# Redesigning a nanobody against pseudoazurin

The target is pseudoazurin from Pseudomonadota: MKKTLTALAASAALLMLANPAHAAEHVVKMLNNGKEGGMVFEPAYLKVDVGDTVIFEPTNSGHQVRSLAVPEGITPWKSELDKPFTLKVDKEGLYFYDCPPHLMMAMIGIIQAGKATNREAVEKAFKANRGRMMMNGKRADKLLEAIQ

The starting nanobody, numbered sequentially along its chain: QVQLQESGGGLVQPGSSLRLSCAASGFISSDGADHWVRQAPGKGPEWVSIIHSSPGVKNYATSVKGRFSISRDNPSKTLYLQMNSLRPEDSAVYYCARYEEITLSDGQSEVSIYRGQGTQVTVSS

All structures and binding effects described here are computed predictions, not measurements.

## 1. H35Y and H52Y

The binder's His35 hydrogen-bonds to the backbone of target Pro101 and touches Met104 and Met105, while its His52 rests against target Gly62, Leu81 and Pro101. Does making both histidines tyrosine affect binding?

It seems to: predicted binding weakens, so the starting sequence remains the parent, the design that further substitutions build on. Both tyrosines keep the old contacts, and Tyr52 adds a hydrogen bond to the Gly62 backbone, so the contacts don't explain the decline.

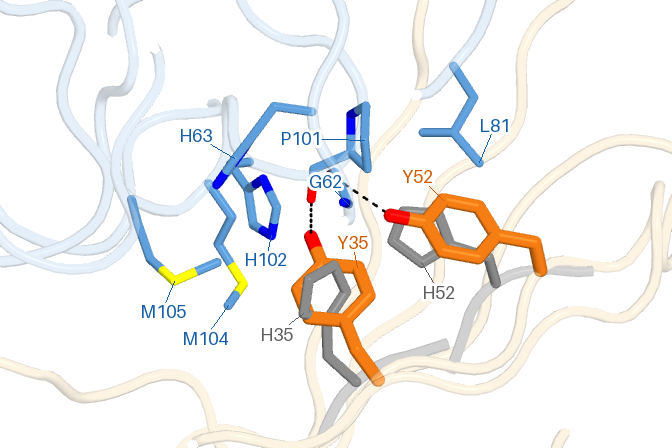
H35Y and H52Y near target Gly62, Pro101 and Met104, with old side chains gray, new ones orange and target residues blue. Throughout, dashed lines are the polar contacts of just the one model drawn; the discussion ignores those that don't recur across predictions.

## 2. N59Y and V111W

Binder Asn59 hydrogen-bonds to the backbone of target Ser61. Binder Val111 touches target Arg66 and makes a backbone hydrogen bond to Arg132. Do aromatic replacements favor or disfavor the complex?

They strongly disfavor it in the prediction, and no reliable binding pose emerges. The large rings may not fit, though either substitution could be responsible.

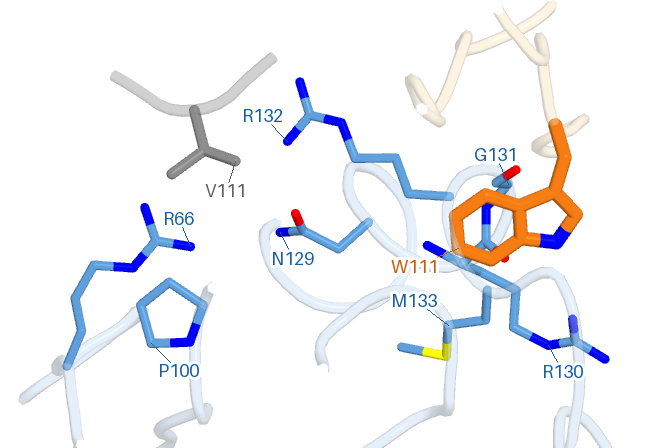
V111W overlaid on the parent's pose, near target Arg66, Pro100 and Arg132.

## 3. H52F

Is phenylalanine a favorable replacement for binder His52, which sits in CDR2 against target Gly62, Leu81 and Pro101?

It is predicted to be neutral, and the parent stays. Phe52 touches the same residues, suggesting that another flat ring can supply the packing here.

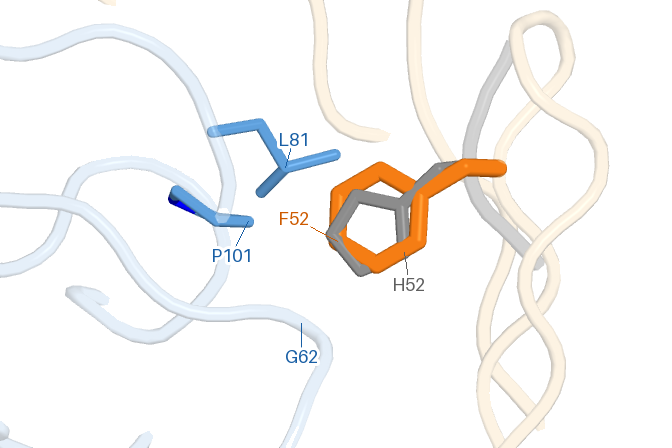
H52F beside target Gly62, Leu81 and Pro101.

## 4. V57R and I113V

Binder Val57 only grazes target Gly62 and Asp82, while binder Ile113 lies against target Met104 and Arg132. Is binding lost with arginine at 57 and valine at 113?

Yes, predicted binding declines. Arg57 forms a salt bridge with Asp82, and Val113 keeps the old contacts and adds target Met134, but binder His52 loses Gly62. A new charge pair is apparently not enough, and the cost cannot be assigned to either substitution.

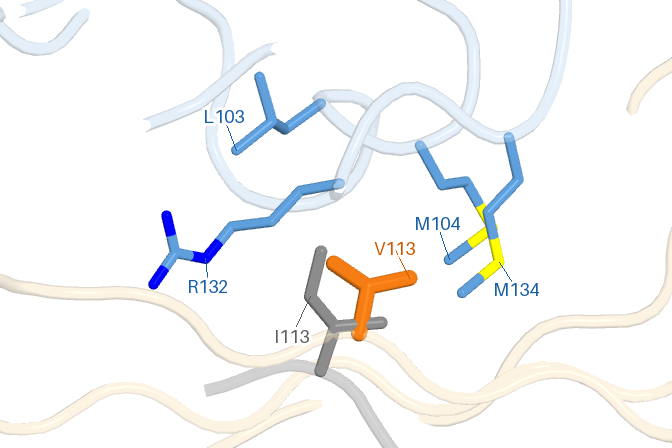
I113V among target Met104, Arg132 and Met134.

## 5. H35M and H52M

Binder His35 and His52 both meet target Pro101, the first through a hydrogen bond and the second through packing. Does replacing both with methionine change binding?

It seems to: predicted binding weakens sharply, leaving no trustworthy pose. Flexible methionine has neither histidine's ring nor its hydrogen-bond donor, and both losses may matter.

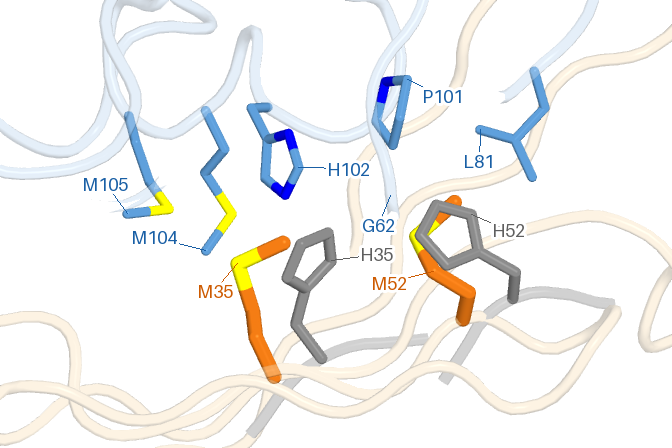
H35M and H52M around target Leu81, Pro101 and Met104.

## 6. H52E

Here glutamate replaces the binder ring that lies on target Gly62, Leu81 and Pro101. Is complex formation favored or disfavored?

It is heavily disfavored in the prediction, and the binder cannot be placed with confidence. A negative charge is probably costly to bury against leucine and proline, especially with target Asp82 nearby.

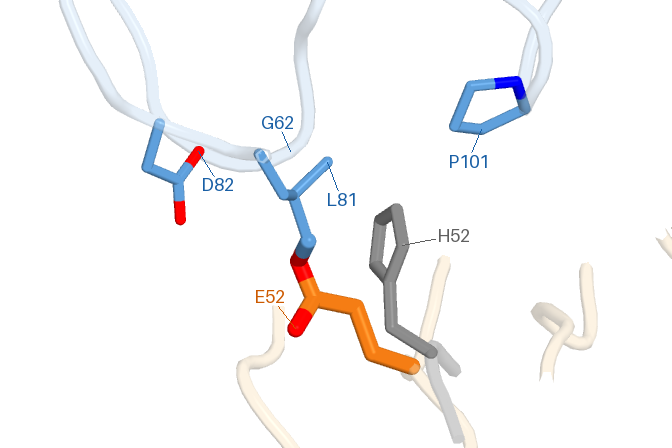
H52E near target Gly62, Leu81, Asp82 and Pro101.

## 7. N59S and I113W

Binder Asn59 bonds to the backbone of target Ser61, and binder Ile113 touches target Met104 and Arg132. Is it favorable to shorten the first and enlarge the second?

No, the pair is predicted to be unfavorable. Trp113 keeps the same partners, while contact with Met104 shifts from binder Ala97 to Val37. Ser59 loses the hydrogen bond and merely brushes target Asn32, which may account for part of the decline.

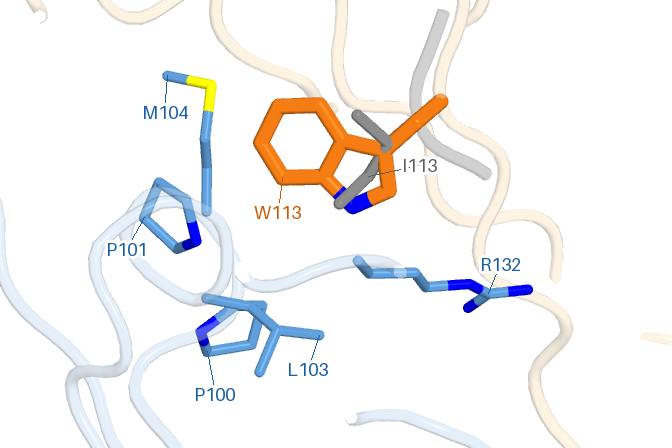
I113W beside target Leu103, Met104 and Arg132.

## 8. Y99W and S109D

In the binder's CDR3, Tyr99 lies on target Pro100 and Pro101, and Ser109 skims target Arg66 and Lys78. Is binding lost with tryptophan and aspartate in their places?

Yes, modelled binding falls. Trp99 keeps both prolines and hydrogen-bonds to the Pro100 backbone, while Asp109 stays peripheral. Other contacts appear too, including a salt bridge from binder Glu101 to Arg66, so the contacts offer no clear cause.

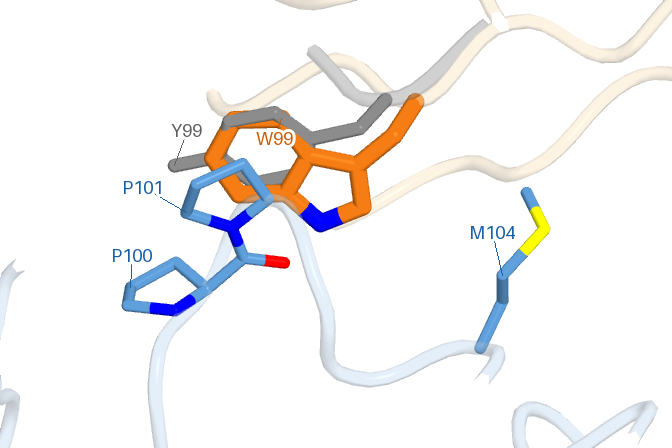
Y99W with target Pro100, Pro101 and Met104.

## 9. H35M

Binder His35, in CDR1, bonds to the backbone of target Pro101 and touches Met104 and Met105. Does methionine here, on its own, affect binding?

It appears to: predicted binding weakens. Met35 makes only glancing contact with Pro101, so the lost bond and packing are the likely cause. The drop is smaller than in design 5, suggesting that H52M adds harm there.

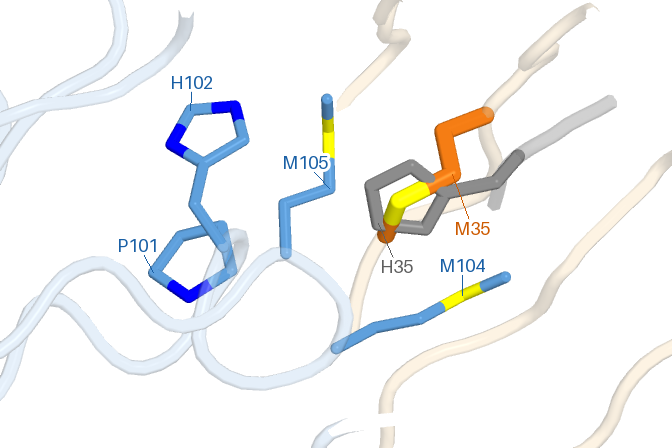
H35M near target Pro101, His102, Met104 and Met105.

## 10. A33W and S109Q

Binder Ala33 hardly reaches target Pro101, and binder Ser109 is similarly marginal at target Arg66 and Lys78. Do larger side chains favor or disfavor the complex?

They are predicted to disfavor it. Trp33 meets target Leu81 and Pro101, and Gln109 finds no lasting partner. Despite gains elsewhere, binder His52 loses target Gly62 and Pro101, and binder Val37 loses target Met135. The tryptophan may be crowding His52 aside.

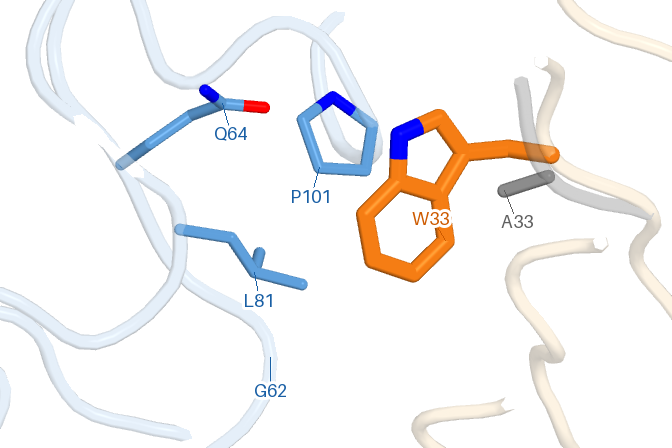
A33W beside target Gly62, Leu81 and Pro101.

## 11. A97V and V111Y

Binder Ala97 touches target Met104, while binder Val111 meets target Arg66 and has a backbone bond to Arg132. Are valine at 97 and tyrosine at 111 favorable?

Yes, predicted binding improves, and this design becomes the parent. Val97 reaches target Met134 as well as Met104. Tyr111 gives up the Arg132 bond but both touches and hydrogen-bonds to Arg66. Fuller hydrophobic packing, the new polar contact or both could explain the gain.

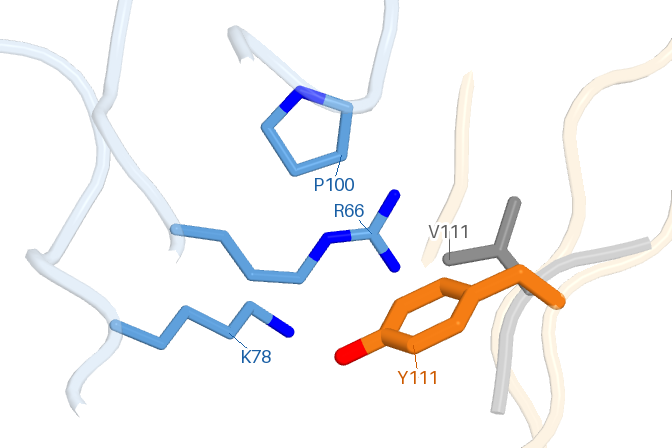
V111Y near target Arg66, Lys78 and Pro100.

## 12. I113V

In the new parent, Ile113 leans on target Arg132. Is binding lost when it is trimmed to valine?

Yes, computed binding declines, so isoleucine stays. Val113 has no consistent target contact, suggesting that isoleucine's extra carbon supplies the necessary reach in this parent.

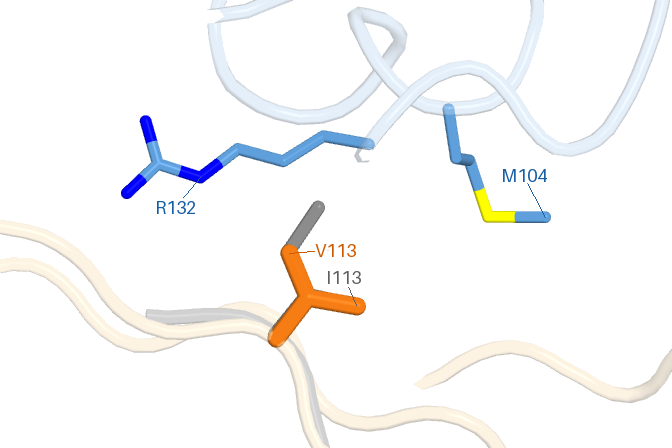
I113V with target Met104 and Arg132.

## 13. Y111T

Binder Tyr111 lies against target Arg66 and hydrogen-bonds to it. Does the much smaller threonine affect binding?

It seems to: predicted binding improves, and Thr111 joins Val97 in the parent. Threonine keeps a hydrogen bond to Arg66, restores the backbone bond to target Arg132 and also nestles against that residue. It plausibly combines the original valine's compact shape with a hydroxyl like tyrosine's.

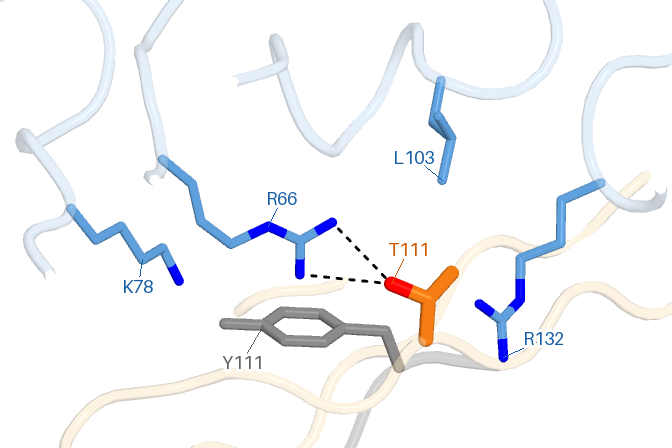
Y111T among target Arg66, Lys78 and Arg132.

## 14. H52F

Binder His52 still touches target Gly62, Leu81 and Pro101. With Val97 and Thr111 present, does phenylalanine favor or disfavor the complex?

This time it is predicted to disfavor it. Phe52 keeps the local contacts, but others shift. Binder Arg115 gains target Met134, while binder Asp31, Ile50 and Thr111 lose a salt bridge to target Lys78, contact with His102 and packing against Arg132, respectively. The substitution's effect apparently depends on the rest of the interface.

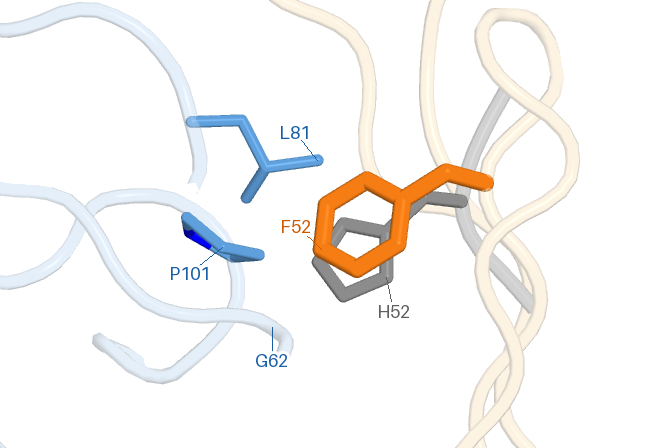
H52F against target Gly62, Leu81 and Pro101.

## 15. D31I

Binder Asp31 forms a salt bridge with target Lys78. Is exchanging it for isoleucine favorable?

The prediction is neutral, so the parent is unchanged. Ile31 makes no persistent contact. The bridge may be dispensable because binder Glu101 also pairs with Lys78.

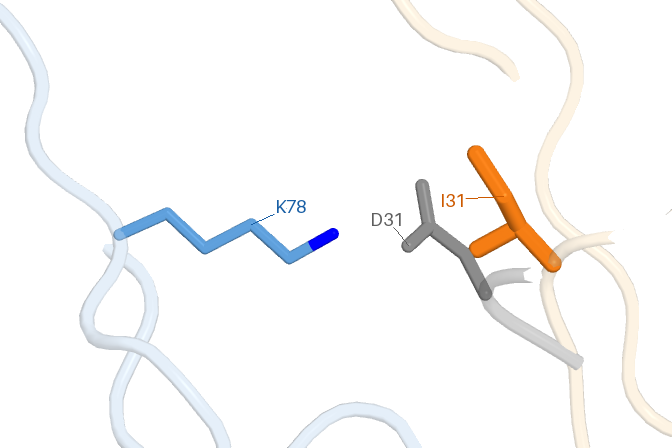
D31I near target Lys78.

## 16. A33V and Q108R

Binder Ala33 just brushes target Pro101, and binder Gln108 has no stable target contact. Is binding lost with valine and arginine in their places?

No, predicted binding is preserved, though neither substitution is kept. Val33 settles against Pro101 and Arg108 against target Pro76. These and other gains may be offset by losses, including binder Asn59's bond to target Ser61 and binder Tyr99's contact with target Pro100.

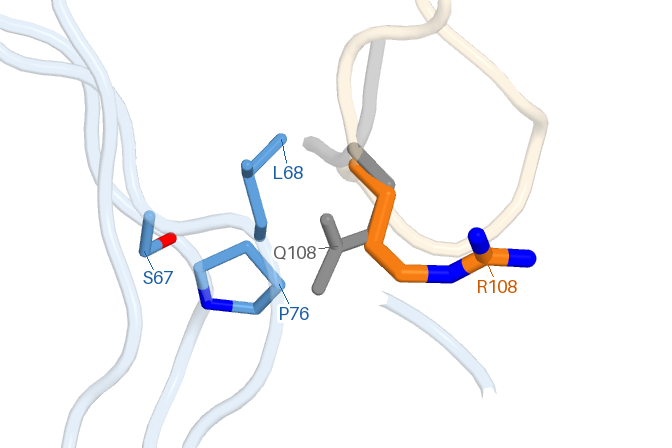
Q108R near target Ser67, Leu68 and Pro76.

## What pseudoazurin wants from a binder

The best is design 13, which differs from the start by A97V and V111T and is predicted to bind far better: QVQLQESGGGLVQPGSSLRLSCAASGFISSDGADHWVRQAPGKGPEWVSIIHSSPGVKNYATSVKGRFSISRDNPSKTLYLQMNSLRPEDSAVYYCVRYEEITLSDGQSETSIYRGQGTQVTVSS

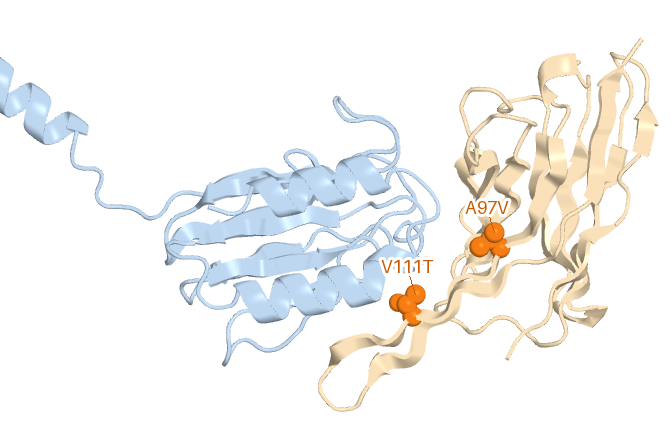
The final complex, with the target pale blue, the binder pale orange and the A97V and V111T side chains as orange spheres.

The predictions favor rings around target Pro100 and Pro101: binder His35 with its hydrogen bond, His52 and Tyr99. Target Met39, Met105, Met134 and Met135 are met by hydrophobic side chains, namely binder Val37 and Trp47, which go untested, and Val97, whose contribution is never isolated.

At target Arg66 and Arg132, the predictions favor a compact, hydroxyl-bearing threonine at binder position 111 and isoleucine's reach at 113. Binder Glu101 complements the positive charge of target Arg66 and Lys78, and binder Asn59 bonds to the target's Ser61 backbone.

They argue against glutamate at 52, methionine at 35 and a shorter side chain at 113. Every design that introduces tryptophan also fares worse, though always alongside another substitution. Added contacts alone are a poor guide here, as several designs gain them and still lose predicted binding.